# Nanobody variants against a flavin reductase like domain-containing protein

The target was the flavin reductase like domain-containing protein of *Hypericibacter adhaerens*.

Target sequence: MLRRTLRSLITGVTVVTTFDAEGKPRGFTANSFTSVSLEPPLVLVCIAHRAGSFPAFRAARHFAINILSESQAEISQRFASPLPDKFAGIEYRDETDKAPLIAGSLAWLDCHRHDAVEAGDHLILIGEVTRLGHQDARPLGYCGGDYLRFDSLRPASPAGARAPAASSFTPDARHGGRNP

Starting nanobody, numbered sequentially along the chain: QVQLVESGGGVVQPGRSLRLSCAASGSIFSNNLMGWYRQAPGKQRELVASIVGTRSSTNYADSVKGRFTISRDNSKNTMYLQMNSLKPEDTAVYYCYAVHGKYEFGQPVDSKVYWGQGTQVTVSS

Computed backbone of the complex, before any changes:
Amino acid sequence: MLRRTLRSLITGVTVVTTFDAEGKPRGFTANSFTSVSLEPPLVLVCIAHRAGSFPAFRAARHFAINILSESQAEISQRFASPLPDKFAGIEYRDETDKAPLIAGSLAWLDCHRHDAVEAGDHLILIGEVTRLGHQDARPLGYCGGDYLRFDSLRPASPAGARAPAASSFTPDARHGGRNP
Amino acid sequence: QVQLVESGGGVVQPGRSLRLSCAASGSIFSNNLMGWYRQAPGKQRELVASIVGTRSSTNYADSVKGRFTISRDNSKNTMYLQMNSLKPEDTAVYYCYAVHGKYEFGQPVDSKVYWGQGTQVTVSS
Repeated sequence: MLRRTLRSLITGVTVVTTFDAEGKPRGFTANSFTSVSLEPPLVLVCIAHRAGSFPAFRAARHFAINILSESQAEISQRFASPLPDKFAGIEYRDETDKAPLIAGSLAWLDCHRHDAVEAGDHLILIGEVTRLGHQDARPLGYCGGDYLRFDSLRPASPAGARAPAASSFTPDARHGGRNP
Repeated sequence: QVQLVESGGGVVQPGRSLRLSCAASGSIFSNNLMGWYRQAPGKQRELVASIVGTRSSTNYADSVKGRFTISRDNSKNTMYLQMNSLKPEDTAVYYCYAVHGKYEFGQPVDSKVYWGQGTQVTVSS
């Protein structure tokens, strides 16, 4: 009943990423993302205790929140599933050696863990945003248990225009952009 | 109740093509993630390709990018894998899969993975 009622809330979709203690990339899909504070810049996301990646995120001191674009429904469902080998074929950057940044995402938030709060069957991860970026892309929306198609909120910028997103805060890029 | 039946496997020479099919029955449809894994002898099962919708979101393992194409035909409830420029390294049992269930609260809820029985693909001279 609770889950059915909550399906009425339109949300974006994120994939939250980190490296585990063995240096392997881990991630989970979340639509529980919320901004918390501007000063300091805090955000939160919730992870279930039963999630396969839970031990990695419980221990993580750094994580990234990848806000998905309209083209990334497959990534959304893959990281929400019990499938093995979830990073197969996924291009990501590792600019700080702390968390994967998934290529093609609408936006990303690189976080240092500010706090972690137990709340029933979930852990609330509160992150302080240390770096961020975005690009001009349409968001992946979720409501009613399905992905949304937006009748244009406004027309997209003309094709071929440079994407000015992500230029406001850009760390040094790594070679390859894949697990070294 | 979901059942997946693969077909189209066989023995082919390197450089040739095959098209695998996966017919789905039950409650799996275009909104659900579907795809292919493969397993070579003595190796773990690995992702080959995946799709949500008919063409809206796909992904491929690096080893098959540019050679394999996944697609769906909703009118037939069937998913396809077009495999071009086949190599001996592509020899494996190919399993179609489907994920049934959706996430809520940003977490998987009642997600289940259904697997077909597999179809053998052998690439040898």

All structures and binding effects described here were computed, not measured.

## Variant 1

Our model estimated that p.Asn31Glu, p.Gln107Leu and p.Asp110Glu together left binding about the same. Binder residue 31, in CDR1, kept its backbone hydrogen bond to target Gln77 but lost its bond to Asp146. In CDR3, Leu107 gave up the target's Cys46 backbone for contact with Arg3, and Glu110 dropped the salt bridge to Arg3. These polar contacts seemed dispensable or compensated. The starting design remained the running best.

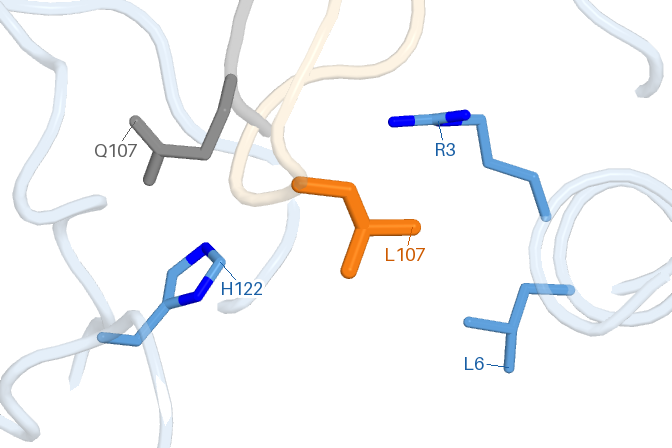
Position of p.Gln107Leu near target Arg3, Leu6 and His122, with the old side chain gray, the new one orange and target residues blue. Dashes in these pictures mark polar contacts in a single prediction; the text counts only contacts that most of the models share.

## Variant 2

The pair p.Asn59His and p.Asp110Thr was likely detrimental to binding, relative to the running best. In CDR2, Asn59 had hydrogen-bonded to target Glu74 and rested against Arg78. Histidine still touched Glu74 but bonded to the Gly89 backbone instead, while Thr110 made no lasting contact. Since the Arg3 salt bridge had already been lost without net cost, the histidine was the likelier culprit.

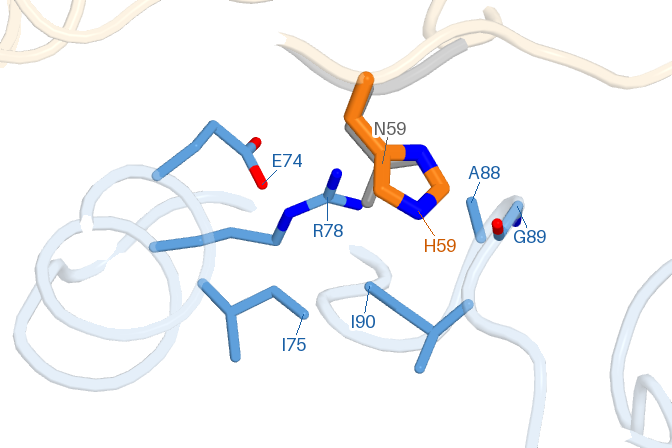
The p.Asn59His replacement beside target Glu74, Arg78, Gly89 and Ile90.

## Variant 3

With p.Ser57Val and p.Pro108Gln, the binder was predicted to underperform the running best. Its CDR2 Ser57 had hydrogen-bonded to the target backbone at Ser71, Ala73 and Glu74, where a helix begins. Valine, having no hydroxyl, only grazed that site. Gln108 kept the proline's contact with target Ala80, so I would suspect the lost serine first.

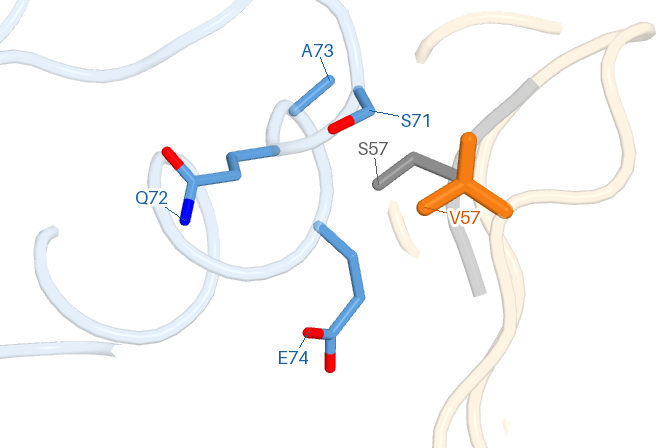
The p.Ser57Val replacement next to target Ser71, Ala73 and Glu74.

## Variant 4

Our model estimated that p.Asn31Ser, p.Tyr97Lys and p.Gly106Leu greatly diminished binding, and it could not place the binder reliably. Binder Asn31 had bonded to target Gln77 and Asp146, Tyr97 had lain against Leu83, and the Gly106 backbone had bonded to the target's own Asn31. A charge beside a leucine, or bulk in place of a close-fitting glycine, could each have been disruptive.

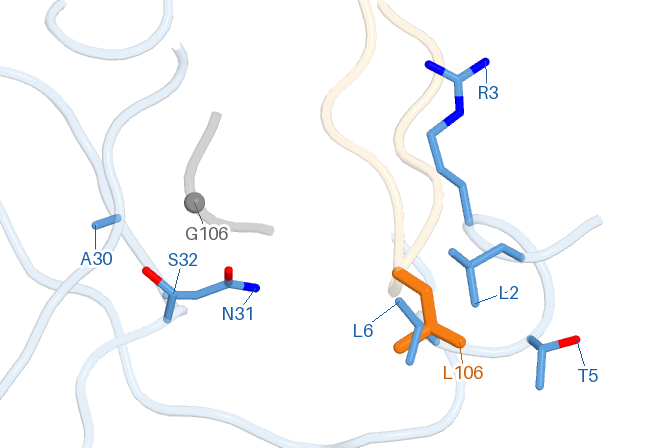
The p.Gly106Leu replacement, overlaid on the earlier pose, near target Leu6, Ala30 and Asn31.

## Variant 5

Together, p.Ser56Gly, p.Val109Thr and p.Val113Asp were likely very detrimental to binding. Binder Ser56 had hardly been involved, and Thr109 loosened the valine's contact with target Arg3. Val113 had covered target Pro82 and Leu83, but aspartate reached only Pro82, and binder Val99 also lost Leu83. A carboxylate probably suited this hydrophobic patch poorly.

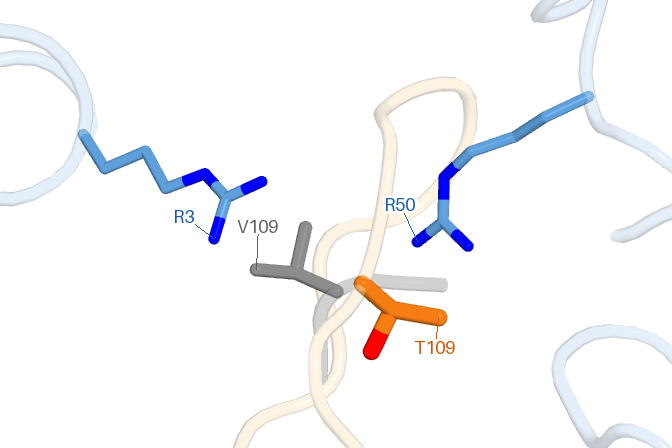
The p.Val109Thr replacement near target Arg3 and Arg50.

## Variant 6

Given p.Leu33Asp and p.Ser111Gly, the binder fell far below the running best in predicted binding, with no trustworthy pose. Its CDR1 Leu33 had lain along the target helix at Glu74, Gln77 and Arg78, whereas Ser111 had merely brushed Ala80 and Pro82. Aspartate would remove that nonpolar cover and bring a like charge toward Glu74, making it the more plausible cause.

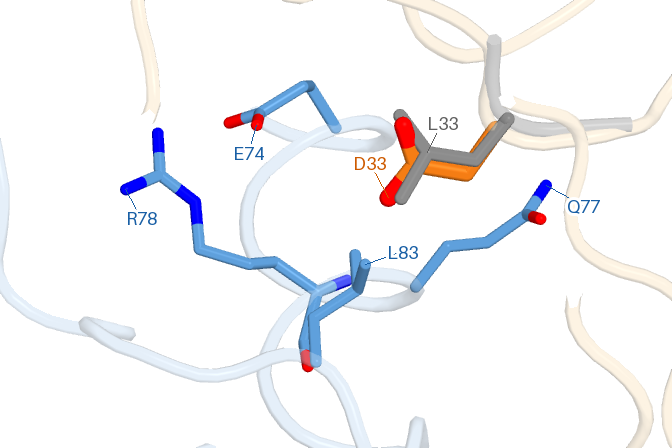
The p.Leu33Asp replacement, overlaid on the earlier pose, facing target Glu74, Gln77 and Arg78.

## Variant 7

Our model estimated that p.Leu33Asp, p.Asn59Pro and p.Phe105Tyr sharply diminished binding, again leaving the placement uncertain. Besides the change at binder position 33, proline removed the side chain that had bonded to target Glu74, and tyrosine added a hydroxyl to a ring lying against target Leu6. With Asp33 present, neither could be judged separately.

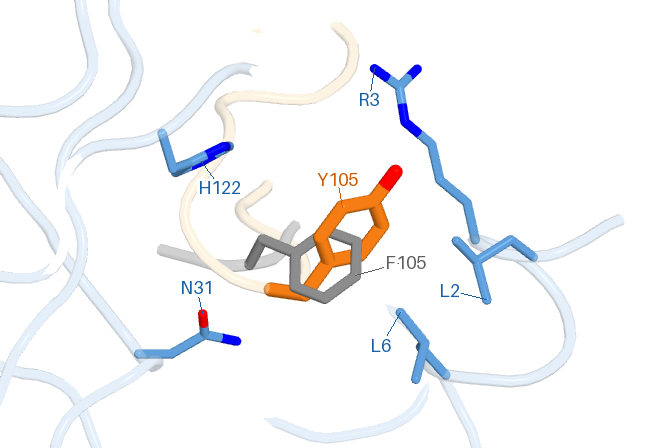
The p.Phe105Tyr replacement near target Arg3, Leu6, Asn31 and His122.

## Variant 8

The combination of p.Leu33Ser and p.Ser50Asn was likely highly detrimental to binding, and no convincing complex emerged. Both binder positions had met target Glu74, Leu33 through packing and Ser50, in CDR2, through a hydrogen bond as well. No charge was added this time, which suggested that losing the leucine's bulk or crowding the serine's site was enough.

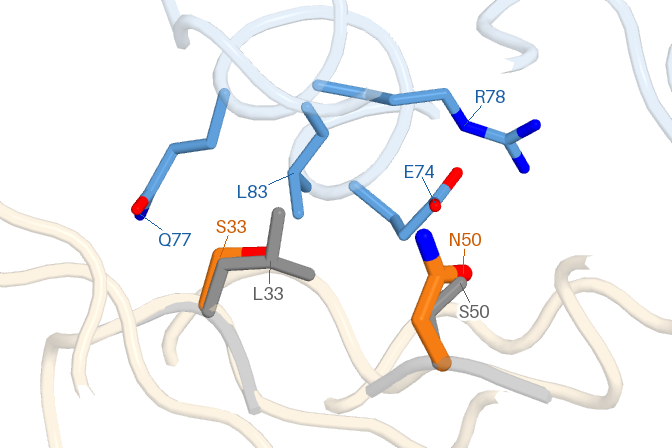
The p.Leu33Ser and p.Ser50Asn replacements, overlaid on the earlier pose, beside target Glu74, Gln77 and Arg78.

## Variant 9

Carrying p.Asn59Asp, p.Tyr103Phe and p.Val113Ile, the binder was predicted to underperform the running best by a wide margin and had no dependable pose. Binder Tyr103 had contacted target Ala80 and Tyr142, and Val113 had contacted Pro82 and Leu83; both replacements were conservative. Asp59, however, put an acid where an amide had bonded to target Glu74, so repulsion was my leading explanation.

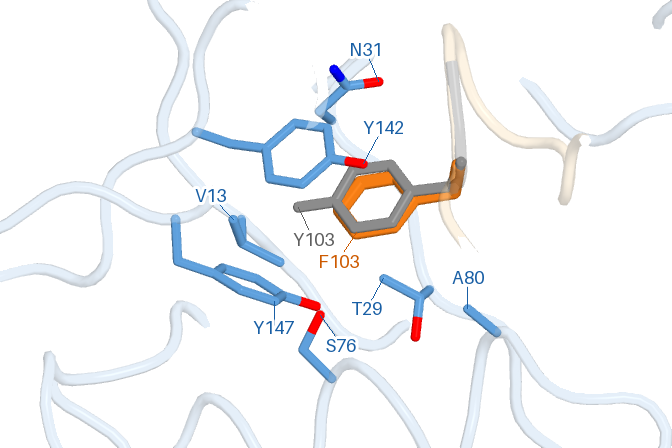
The p.Tyr103Phe replacement among target Val13, Thr29, Ala80, Tyr142 and Tyr147.

## Variant 10

Our model estimated that p.Ser56Gly and p.Asn59Gln did not appreciably change binding, so the starting design stayed. Binder Gly56 gave up only a glancing contact with target Ser71. Gln59 lost the hydrogen bond to Glu74 but lay against Glu74, Ile75, Arg78 and Ile90. A neutral amide apparently fitted here even without that bond, and the glycine now looked an unlikely cause of the drop in variant 5.

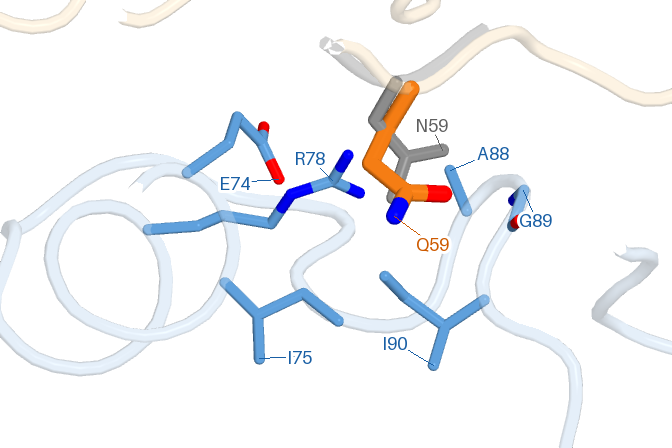
The p.Asn59Gln replacement beside target Glu74, Ile75, Arg78 and Ile90.

## Variant 11

Relative to the running best, p.Leu33Glu, p.Ser50Asp and p.Gly106Phe were likely severely detrimental to binding, and the binder found no settled position. Two acids replaced binder residues that had touched target Glu74, and a large ring replaced the glycine bonded to target Asn31. Repulsion and crowding were both plausible, but could not be separated.

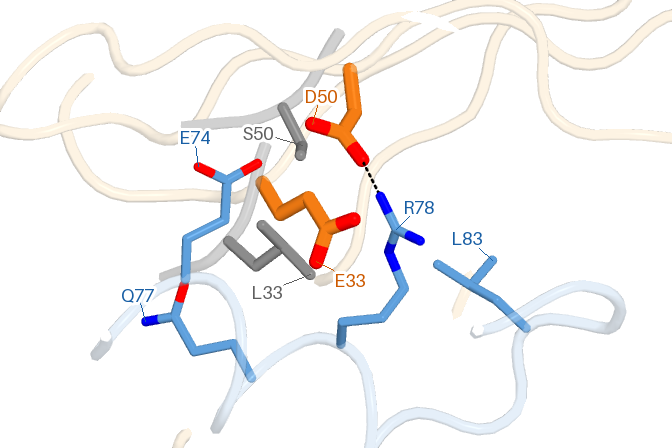
The p.Leu33Glu and p.Ser50Asp replacements near target Glu74, Gln77 and Arg78.

## Variant 12

With p.Val99Ser and p.Glu104Gly, the binder was predicted to outperform the running best, and both were carried forward. In CDR3, Val99 had rested against target Ser81 and Leu83, and Glu104 had formed a salt bridge with Arg7. The smaller residues only skimmed Ser81 and Arg3, respectively, although binder Asn31 gained contact with target Tyr147. The contacts did not really explain the gain; glycine may have let the loop settle more comfortably.

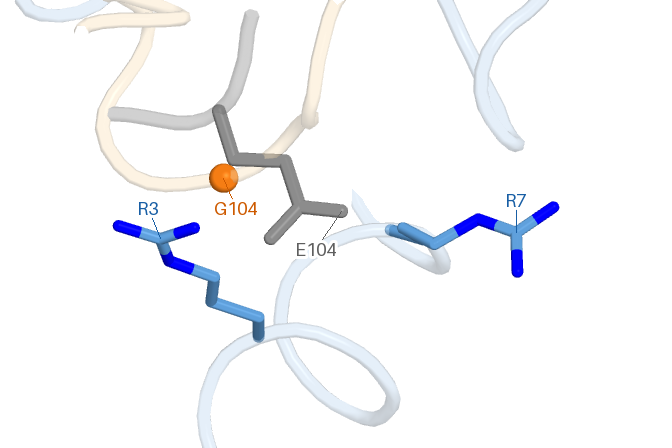
The p.Glu104Gly replacement near target Arg3 and Arg7.

## Variant 13

Our model estimated that p.Tyr97Leu and p.Tyr103Phe boosted binding, and this became the running best. Binder Leu97 preserved the contact with target Leu83. In the preceding design, Tyr103 had lain against only target Tyr142; Phe103 nestled among Val13, Thr29, Asn31, Ala80, Tyr142 and Tyr147, with a backbone hydrogen bond to Tyr142. Binder Ser99 also gained a bond to target Ser81.

Removing the hydroxyl probably let the ring enter a largely nonpolar pocket. The same replacement had appeared in variant 9, where its companions or the older loop may have masked any benefit.

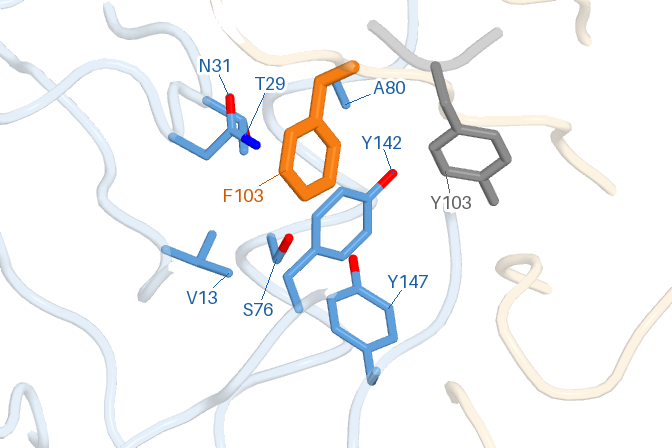
The p.Tyr103Phe replacement, with the old binder overlaid on the new pose, among target Val13, Thr29, Asn31, Ala80, Tyr142 and Tyr147.

## Variant 14

The pair p.Val52Asn and p.Asp110Ile was likely detrimental to binding. In CDR2, Val52 had lain against target Ala73, Glu74 and Gln77. Asparagine bonded to Gln77, but binder Gly101 lost its backbone bond to that residue. Ile110 abandoned the aspartate's salt bridge, by now made with target Arg50. The new hydrogen bond apparently did not repay these losses, and the helix face may prefer nonpolar cover here.

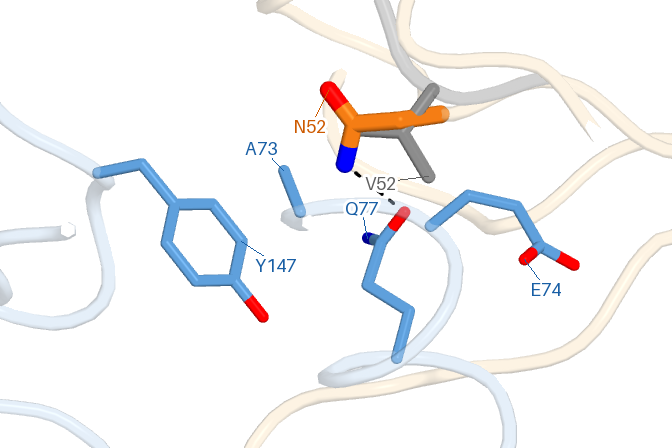
The p.Val52Asn replacement beside target Ala73, Glu74 and Gln77.

## Variant 15

Bearing p.Arg55Thr, p.Gln107Asp and p.Pro108Leu, the binder was predicted to outperform the running best, and all three were kept. Binder position 55 had no stable target contact before or after, and position 108 stayed marginal. Gln107 had by now been only skirting target Arg3 and His122, whereas Asp107 hydrogen-bonded to Tyr142 and, through its backbone, to Arg3. Framework Leu47 gained a backbone bond to target Asp85. The aspartate, a short acceptor near a basic segment, offered the clearest explanation, though it was not tested alone.

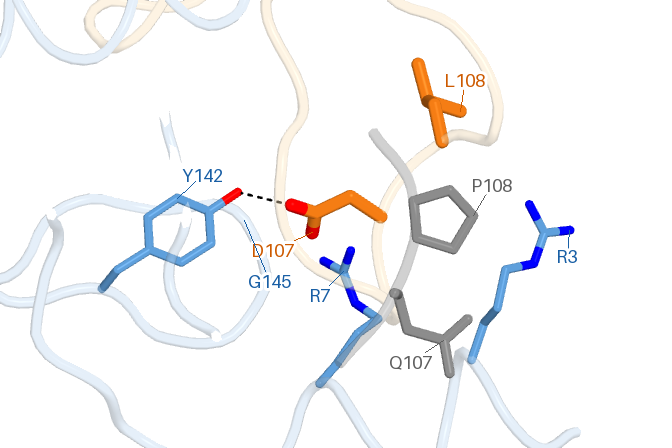
The p.Gln107Asp and p.Pro108Leu replacements, with the old binder overlaid on the new pose, near target Arg3, Arg7 and Tyr142.

## Variant 16

Our model estimated that p.Ser99His and p.His100Val diminished binding. Binder His99 leaned against target Ser81 and Pro82 but lost the serine's hydrogen bond to Ser81, while Val100 gave up a faint contact with Gln77. Framework Tyr37 and Leu47 lost their bonds to target Pro84 and Asp85. The larger ring may have pushed the framework away from this loop.

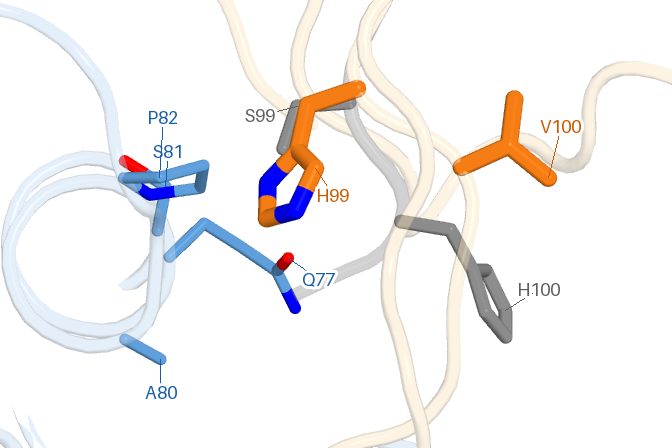
The p.Ser99His and p.His100Val replacements near target Gln77, Ser81 and Pro82.

## Variant 17

Together, p.Ser50Asp and p.Asp110Arg were likely strongly detrimental to binding. Binder Asp50 formed a salt bridge with target Arg78, but lost the serine's bond to Glu74 and brought an acid into its neighborhood. Binder Arg110 turned the salt bridge with target Arg50 into a meeting of like charges. Bonds from binder Tyr37, Leu47 and Ser57 also went, suggesting a disturbance well beyond the two sites.

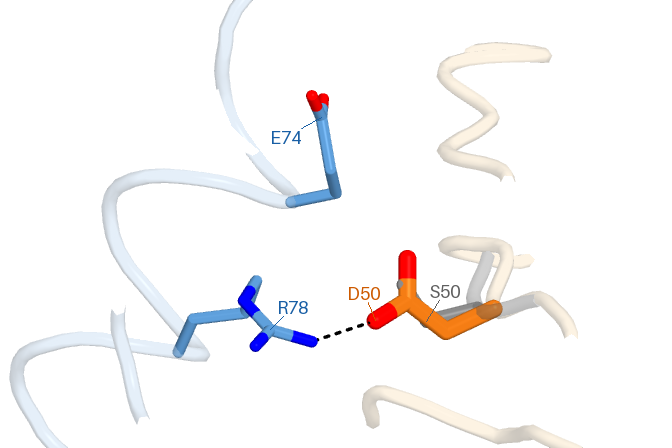
The p.Ser50Asp replacement beside target Glu74 and Arg78.

## Variant 18

With p.Asp110Pro and p.Ser111Gly, the binder was predicted to perform like the running best, which was retained. It lost the salt bridge to target Arg50 and the hydrogen bond from Ser111 to the Ala80 backbone, while its Phe105 gained a backbone bond to target Arg3. This stretch seemed tolerant, which shifted suspicion toward Asn52 in variant 14 and further toward Asp33 in variant 6.

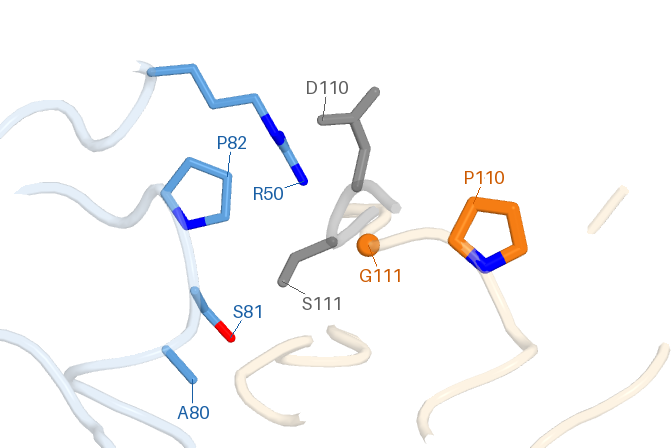
The p.Asp110Pro and p.Ser111Gly replacements near target Arg50, Ala80, Ser81 and Pro82.

## The final design

The overall best was variant 15, carrying p.Arg55Thr, p.Tyr97Leu, p.Val99Ser, p.Tyr103Phe, p.Glu104Gly, p.Gln107Asp and p.Pro108Leu. It was predicted to bind far better than the starting design, with a confidently modelled interface.

Final sequence: QVQLVESGGGVVQPGRSLRLSCAASGSIFSNNLMGWYRQAPGKQRELVASIVGTTSSTNYADSVKGRFTISRDNSKNTMYLQMNSLKPEDTAVYYCLASHGKFGFGDLVDSKVYWGQGTQVTVSS

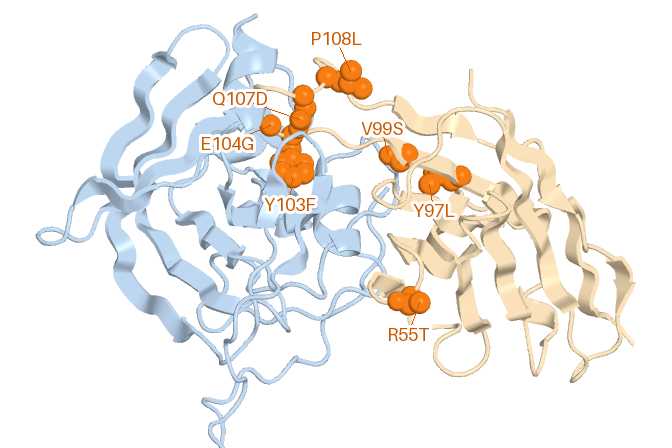
The final complex, with the target pale blue, the binder pale orange and side chains that differ from the start as orange spheres.

## What the target wanted from a binder

Along the target helix from Ala73 to Arg78, the predictions favored nonpolar cover from binder Leu33 and Val52, small hydroxyls at 50 and 57, and a neutral amide at 59. Every variant that put an acid at 33, 50 or 59, close to target Glu74, fared far worse, even when a salt bridge to Arg78 formed.

In CDR3, they favored Phe103 in the pocket lined by target Val13, Thr29, Ala80, Tyr142 and Tyr147, with Phe105 against Leu6 and Asp107 bonded to Tyr142. Glycine suited 104, and bulk at 106 appeared only in variants that lost their pose. At the target loop from Ser81 to Asp85, they favored a small polar residue at binder 99 and uncharged, hydrophobic side chains at 97 and 113, supported by framework Tyr37, Leu47 and Trp115.

Salt bridges from binder 104 and 110 looked dispensable, although arginine at 110, facing target Arg50, seemed best avoided. Because every variant combined replacements, each of these single-position preferences remained an inference.